Shaping an antibody against a DUF3343 domain

The target is a DUF3343 domain-containing protein from an Oscillospiraceae bacterium, and the sequence used may be just one domain of it. The site runs along a helix with many charged and polar side chains, taking in part of another helix, nearby loops and the C-terminal strand.

Target: MKYYIAVFSSITFANRIKKKLENSPGYITLMHTPMQLSEKGCSYSLRFKEDKLNSVIETAKMMNIKIVSIYTEDNNKYIKIQ

Starting antibody Fv: VH: DVQLQESGPSLVKPSQTLSLTCSVTGDSITSGIQSWIRKFPGNRLEYMGFVLFRDITYYNPSLKSRISITRDTSKNQYYLDLNSVTTEDTATYYCANNGGYYWGQGTLVTVSA VL: DIVLTQSPATLSVTPGNSVSLSCRASQSVGRLLHWYQQKSHESPRLLIKYASLRASGIPSRFSGSGSGTDFTLSINSVETEDFGMYFCQQLRSSNRTFGGGTKLEIK

In silico complex, binder last:
Amino acid sequence: MKYYIAVFSSITFANRIKKKLENSPGYITLMHTPMQLSEKGCSYSLRFKEDKLNSVIETAKMMNIKIVSIYTEDNNKYIKIQ
Amino acid sequence: DVQLQESGPSLVKPSQTLSLTCSVTGDSITSGIQSWIRKFPGNRLEYMGFVLFRDITYYNPSLKSRISITRDTSKNQYYLDLNSVTTEDTATYYCANNGGYYWGQGTLVTVSA
Amino acid sequence: DIVLTQSPATLSVTPGNSVSLSCRASQSVGRLLHWYQQKSHESPRLLIKYASLRASGIPSRFSGSGSGTDFTLSINSVETEDFGMYFCQQLRSSNRTFGGGTKLEIK
């Protein structure tokens, strides 16, 4: 099962997206950005399955919230897609 | 397995509204992205718009005054309405789900007097 | 709107040879670019997602590369079933525009 990590500059931005899209608990998780992906070590991410990716991207655009970067995640291996 | 099927008229008169249904089986449409795309004669693809979770929509600016995309999650269906059609709206219409992972077979709609 | 320009418009190839198809964006799309194959009388089929990730069930002879504005679909050792149209699509904007396509045909 492949997951995606969307990185945000603040917990407020990440939480707004999560709350807008939250209708099924456990599908979108708020977390600290994994150290492997953080250049400064203090950033926040949403983690979700692929079926949520388009919703996260389009909701962020609608709310004028910048997604800093997006990664695939497979067994702690990350590939940047944005 | 997820399957999409377009249904609706194959012939529509100018100035009328083109209405199409996309029926989805094998997965729920309550999450993800549900899109409409059309292919004109000459193999040009045009993205028409989408509907998302909580009925968030986006419409191509070239169509925005004429297009509506809606859904009925209880029927697992989503819909395209295109008002005031002209012969330039003649195309094969596709529904697509999950960012292009699944496509319907396409339905040719001809707009002709 | 983000315009995608695909080249060449038509590419003739003998089966067994390799080809590269180009897609160029009018502004950066990051890696938010998909490639599709569409054969006659069929629906588009997702080949490559996010510039370089093969979709499920796609043979390894298909690969994608690029980011920003310049993208390439490569087909190593073209097979007879590969002939048809190839389209790129960007997902950076909500208007998820397509390129004009490249027709891959037998030489």

All structures and outcomes here come from computation, and none from an assay. Antibody residues carry H: for the heavy chain or L: for the light chain, while target residues have no prefix. Numbering runs sequentially along each chain. Each mutant is built from and compared with the current lead, initially the starting antibody.

What happens with L:R31L + L:L32K? In CDR-L1, L:Arg31 hydrogen-bonds to the Lys80 backbone and packs against Ile81, while L:Leu32 grazes Ile81 and Gln82. The pair is predicted to impair binding severely, and no reliable pose emerges. Leucine cannot make the arginine's hydrogen bond, and lysine brings charge near a hydrophobic residue, so either could be responsible.

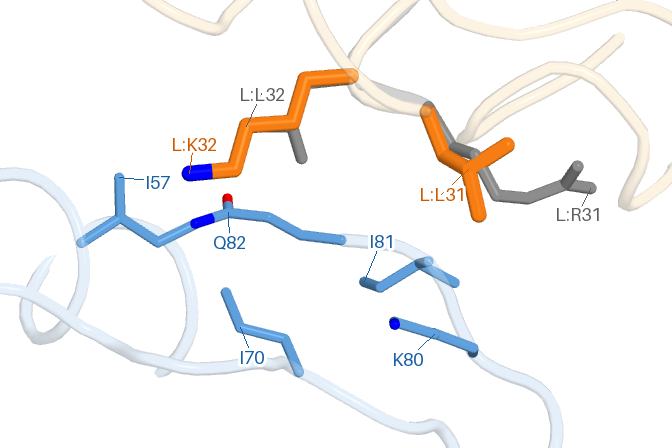
L:R31L + L:L32K laid onto the earlier pose near Lys80, Ile81 and Gln82, with old side chains gray, new ones orange and target residues blue. Here and below, any dashes link polar atoms that lie close in one sampled model; a bond that most other predictions lack is treated as absent in the text.

How does H:G32P + L:S93Y fare? H:Gly32 brushes Asp51 and Ser55, and L:Ser93 only skims Lys61. Predicted binding is essentially unchanged, so the lead stays. The proline packs against Ser55, but the tyrosine still makes little contact. Elsewhere, new hydrogen bonds from H:Thr30 may be offset by the loss of one between L:Arg96 and Asn54.

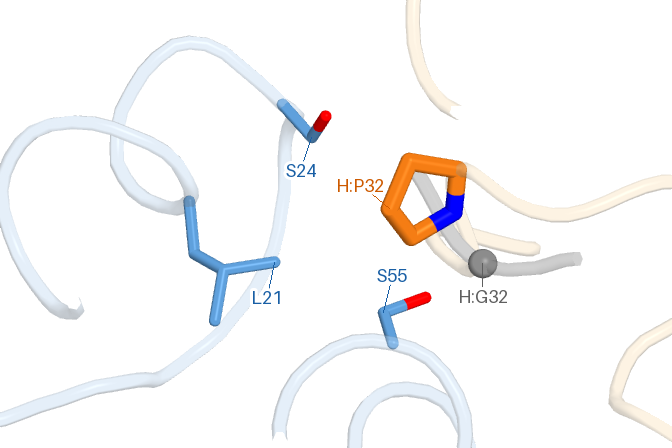
H:G32P near Leu21, Ser24 and Ser55, with the old binder laid onto the new pose.

What about H:I56V + H:G99L + L:S94T? H:Ile56 rests on Met62, H:Gly99 lies lightly against Asn54, and L:Ser94 hydrogen-bonds to Glu58. These swaps are expected to hurt badly, leaving the pose uncertain. Valine shortens a hydrophobic contact, while leucine and threonine add bulk where there may be little room.

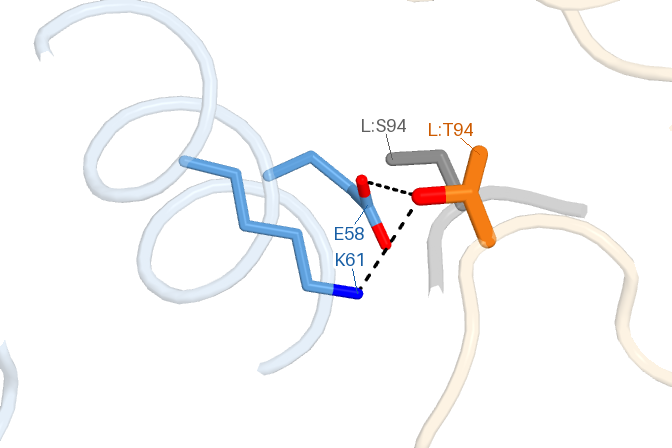
L:S94T beside Glu58 and Lys61.

Where does L:R92Y + L:R96Y lead? In CDR-L3, L:Arg92 bonds to Lys61 through its backbone. L:Arg96 packs and forms a salt bridge with Glu58, and hydrogen-bonds to Asn54. The mutant is predicted to improve binding and becomes the current lead. L:Tyr92 keeps the backbone bond, and L:Tyr96 both packs against Glu58 and hydrogen-bonds to it. Tyrosine plausibly suits glutamate because its ring covers the carbon stem while its hydroxyl meets the charged tip. Shedding positive charge near Lys61 may also help.

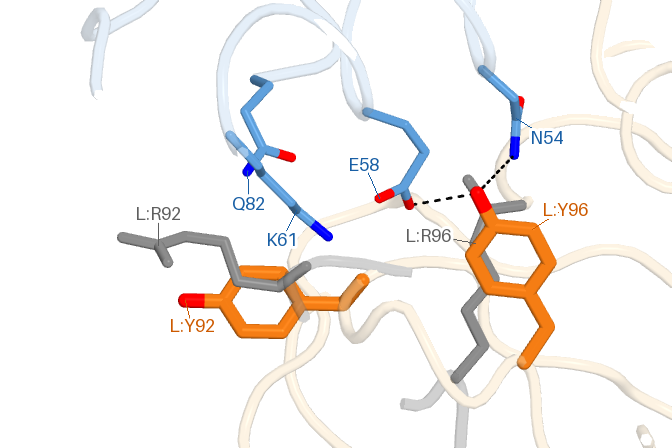
L:R96Y + L:R92Y with Asn54, Glu58, Lys61 and Gln82.

What follows from H:I33R + H:F50H + L:L53S? H:Ile33 now lies across Asn54, Ser55 and Glu58, H:Phe50 packs against Glu58, and L:Leu53 grazes Tyr4 and Thr72. The combination is expected to hurt. In a different pose, H:Arg33 bonds to Asn54 and forms a salt bridge with Glu58, but also approaches the like charge of Lys61. Neither the histidine nor the serine holds a steady contact, so repulsion and lost packing may outweigh the new bridge.

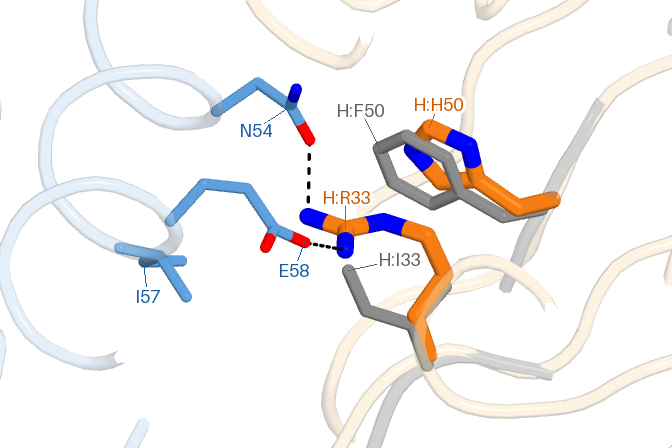
H:I33R + H:F50H near Asn54, Ile57 and Glu58, with the old binder laid onto the new pose.

How would H:I33P + L:G30R + L:Y96P behave? H:Ile33 covers the helix as before, L:Gly30 just reaches Gln82, and L:Tyr96 holds Glu58. The prediction is that binding is greatly impaired. The pose shifts, although H:Pro33 keeps the isoleucine's partners and L:Arg30 bonds to the backbone of Ile67 and Val68. L:Pro96 loses steady contact with the target, making the missing ring and hydroxyl a likely cost.

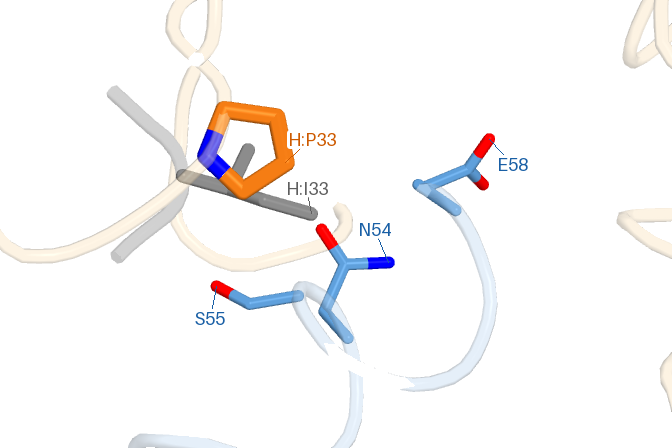
H:I33P against Asn54, Ser55 and Glu58.

And H:L52V + L:Y50K? H:Leu52 packs against Ser55 and Glu58. In CDR-L2, L:Tyr50 sits on Tyr4, Leu53 and Ile81 and hydrogen-bonds to Asn54. This mutant is expected to hurt considerably and has no dependable pose. Lysine is probably a poor substitute for a ring on that hydrophobic patch, and valine may fall short of the helix.

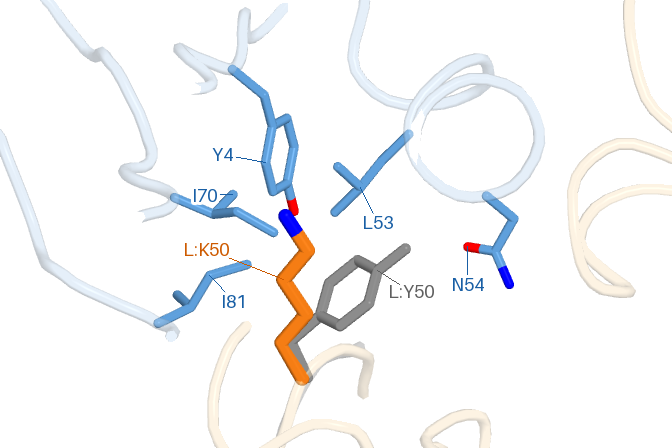
L:Y50K laid onto the earlier pose near Tyr4, Leu53, Asn54 and Ile81.

What does H:F53R + H:R54T + L:S94K do? H:Phe53 packs among Lys20, Leu21, Thr59 and Met62, H:Arg54 sits near the like-charged Lys20, and L:Ser94 bonds to Glu58. Together they are predicted to impair binding sharply, with no trustworthy pose. Any relief from removing H:Arg54 may be undone by new positive charges near Lys20 and Lys61, along with lost hydrophobic packing.

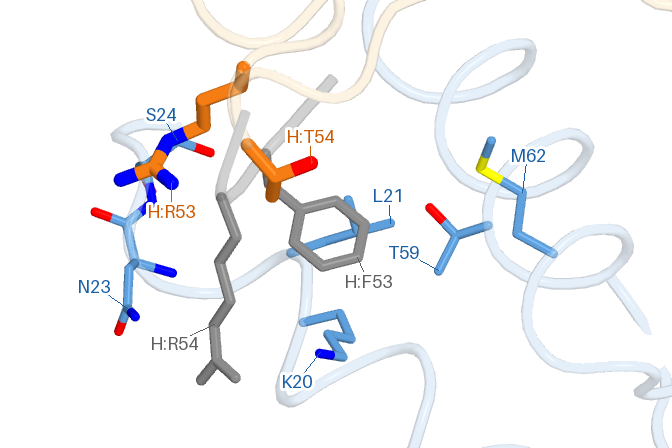
H:F53R + H:R54T near Lys20, Leu21, Thr59 and Met62.

What comes of H:Y101D + L:Y50R? H:Tyr101 in CDR-H3 rests against Glu50 and Asp51, while L:Tyr50 covers the hydrophobic patch. The swaps are expected to hurt a great deal, and the antibody cannot be placed reliably. Aspartate would face acidic neighbors, and arginine would put charge on the patch, so both are plausible culprits.

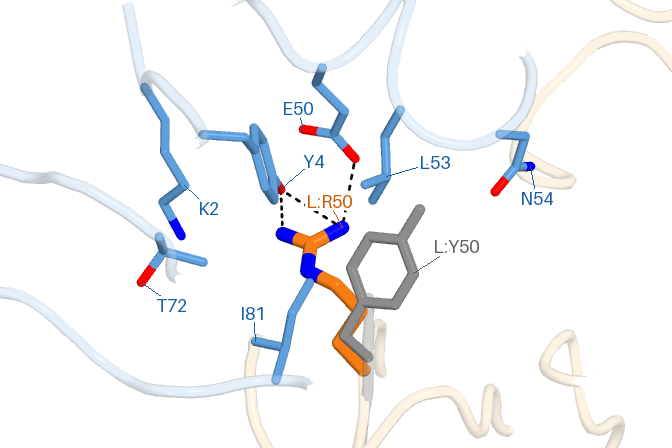
L:Y50R with Lys2, Tyr4, Leu53, Asn54 and Ile81.

How about H:L52D + H:R54G, both in CDR-H2? The leucine touches Ser55 and Glu58, and the arginine lies near Lys20. This pair is predicted to impair binding heavily, and its pose is unresolved. Aspartate would likely repel Glu58, while glycine may loosen the loop.

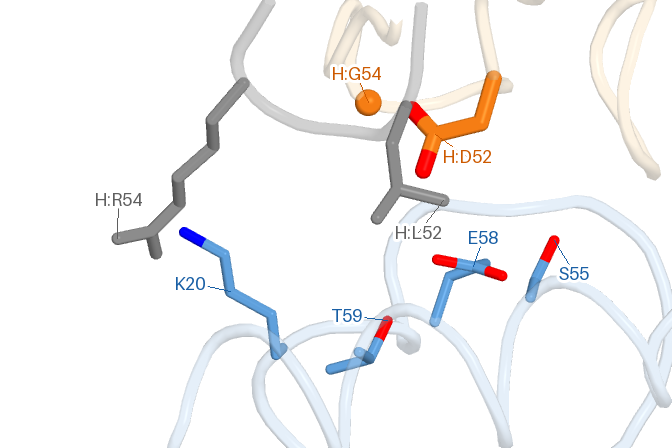
H:L52D + H:R54G near Lys20, Ser55, Glu58 and Thr59.

What is the effect of L:G30F + L:S93G + L:S94K? L:Gly30 and L:Ser93 make only glancing contact with Gln82 and Lys61 respectively, and L:Ser94 bonds to Glu58. The mutant is expected to hurt markedly and yields no convincing pose. Every mutant enlarging L:Gly30 or L:Ser94 has fared poorly, which hints at limits on space or loop shape, although other swaps always came along.

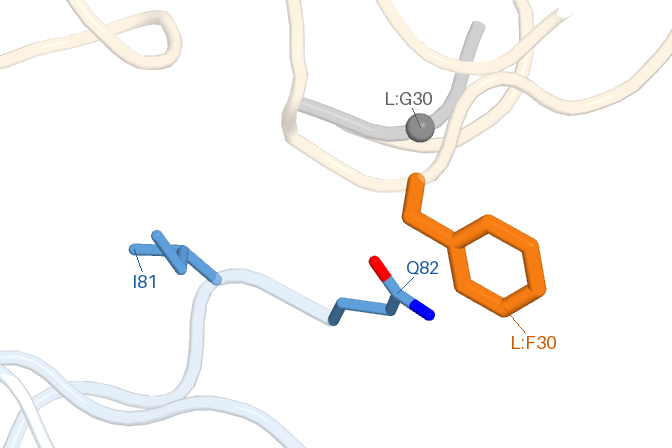
L:G30F beside Ile81 and Gln82.

What should we expect of H:I33A + L:Y50A? The isoleucine spans Asn54, Ser55 and Glu58, and the tyrosine contacts Tyr4, Leu53, Asn54 and Ile81. Predicted binding is far weaker, and the pose is uncertain. Alanine adds neither charge nor bulk, so lost packing at one or both positions is the simplest explanation.

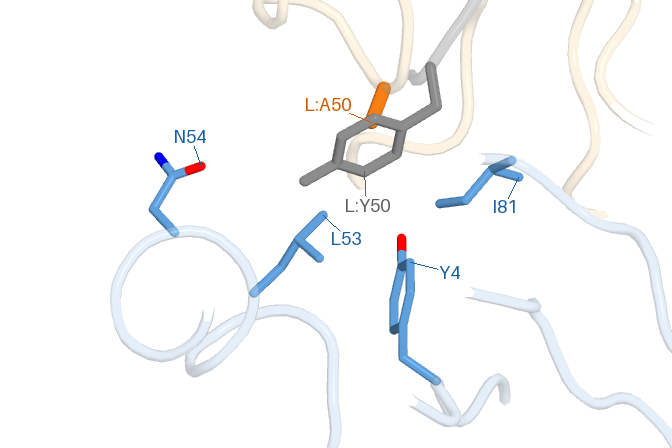
L:Y50A with Tyr4, Leu53, Asn54 and Ile81.

How does H:I33T + H:Y101I turn out? H:Ile33 lies on the same stretch of helix, and H:Tyr101 packs against Glu50 and Asp51. The pair is expected to help and takes over as the current lead. H:Thr33 packs only against Asn54, and H:Ile101 only against Glu50, which L:Lys49 now also packs against. Threonine keeps isoleucine's branched shape while offering a hydroxyl to a polar surface. Still, several contacts disappear, so the interface does not fully explain the gain.

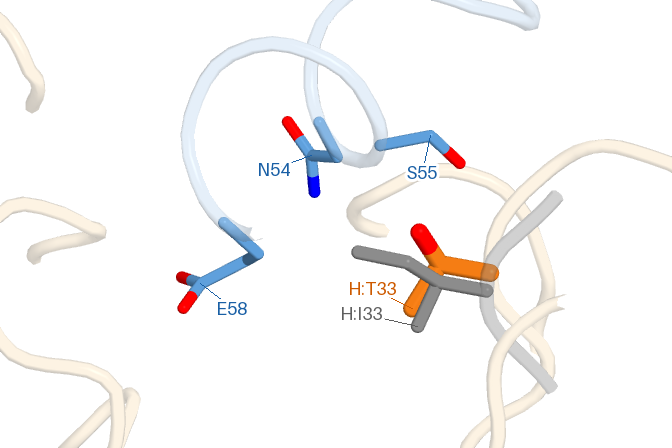
H:I33T against Asn54, Ser55 and Glu58.

What of H:Q34H + H:L52F + L:L32I? H:Gln34 has no steady target contact, H:Leu52 now only brushes Ser55, Glu58, Thr59 and Met62, and L:Leu32 packs against Gln82. The swaps are expected to make little difference and are not kept. H:Phe52 packs against Ser55 and Glu58, L:Ile32 retains Gln82, and H:His34 stays out of contact. H:Asn98 loses its packing on Asp51, perhaps canceling any gain.

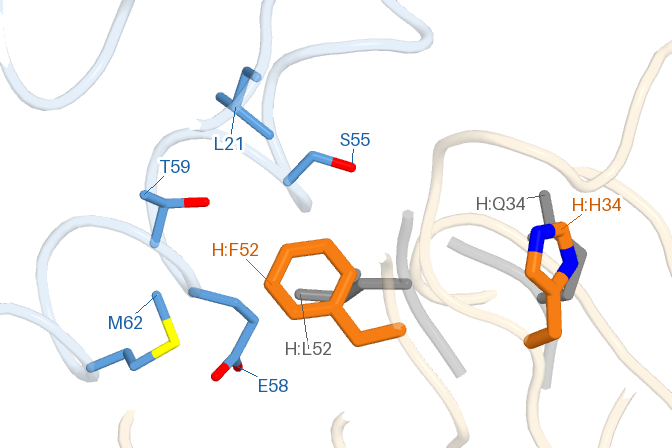
H:L52F + H:Q34H with Leu21, Ser55, Glu58, Thr59 and Met62.

What happens with H:L52F + H:N98Y + H:I101Y? H:Leu52 skims the helix, while H:Asn98 packs against Asp51 and H:Ile101 against Glu50. The trio is predicted to improve binding and becomes the current lead. H:Phe52 again lies on Ser55 and Glu58, H:Tyr98 packs against Asn54, and the restored H:Tyr101 only grazes Glu50. H:Thr33 gains a backbone hydrogen bond to Asn54. Broad rings may cover this helix better, though the earlier neutral mutant containing H:Phe52 warns against crediting that residue alone.

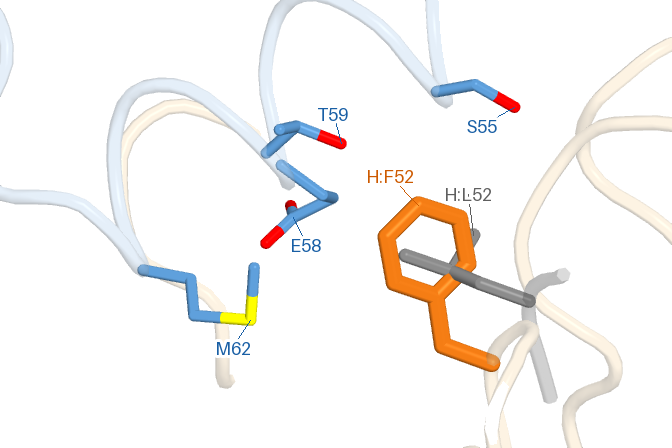
H:L52F against Ser55, Glu58, Thr59 and Met62.

Where does H:Q34H + H:F53L + H:Y58H leave things? H:Phe53 packs against Lys20 and Leu21, and neither H:Gln34 nor H:Tyr58 touches the target steadily. These swaps are expected to help and are carried forward. H:Leu53 packs against Met62, H:Thr30 gains a backbone hydrogen bond to Ser24, and H:Tyr98 extends its packing to Asp51. Flexible leucine may fit well against methionine. Neither histidine makes steady contact, so any contribution from them is probably indirect.

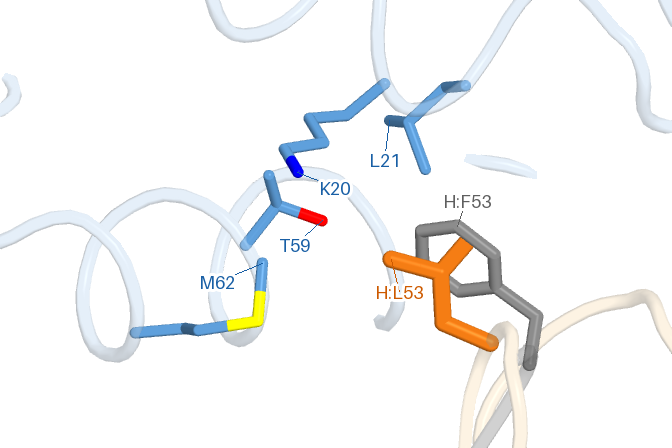
H:F53L among Lys20, Leu21, Thr59 and Met62.

That mutant is the best design overall, with a confidently modeled interface and far better predicted binding than the start. It carries H:I33T + H:Q34H + H:L52F + H:F53L + H:Y58H + H:N98Y + L:R92Y + L:R96Y.

Final antibody Fv: VH: DVQLQESGPSLVKPSQTLSLTCSVTGDSITSGTHSWIRKFPGNRLEYMGFVFLRDITHYNPSLKSRISITRDTSKNQYYLDLNSVTTEDTATYYCANYGGYYWGQGTLVTVSA VL: DIVLTQSPATLSVTPGNSVSLSCRASQSVGRLLHWYQQKSHESPRLLIKYASLRASGIPSRFSGSGSGTDFTLSINSVETEDFGMYFCQQLYSSNYTFGGGTKLEIK

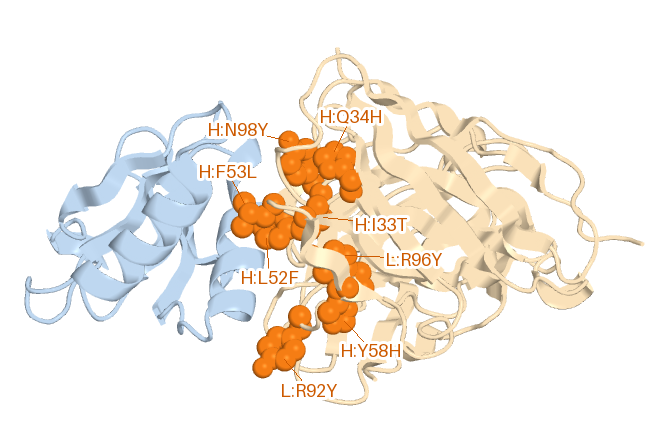
The whole final complex, with the target pale blue, the binder pale orange and side chains that differ from the start as orange spheres.

Because the swaps came in groups, the lessons for individual positions remain inferences. The predictions favor uncharged, mostly aromatic cover over the polar helix. H:Phe50, H:Phe52 and L:Tyr96 pack against Glu58, which takes hydrogen bonds from the hydroxyls of L:Tyr96 and the small L:Ser94. Asn54 is met by the compact, polar H:Thr33 and by H:Tyr98 and L:Tyr96. Lys61 is held by the backbone of L:Leu91 and L:Tyr92.

Around that center, they favor a ring at L:Tyr50 over Leu53, Ile57 and Ile81, and hydrophobic side chains at H:Leu53 and H:Ile56 against Met62. Positive charge is retained at the edges, where L:Lys49 pairs with Glu50 beside H:Tyr101 and L:Arg31 bonds to the backbone of the C-terminal strand.

The predictions argue against acids facing Glu50, Asp51 or Glu58, new positive charges near Lys61 or the hydrophobic patches, extra bulk at L:Gly30 or L:Ser94, and giving up the rings of L:Tyr50 or L:Tyr96.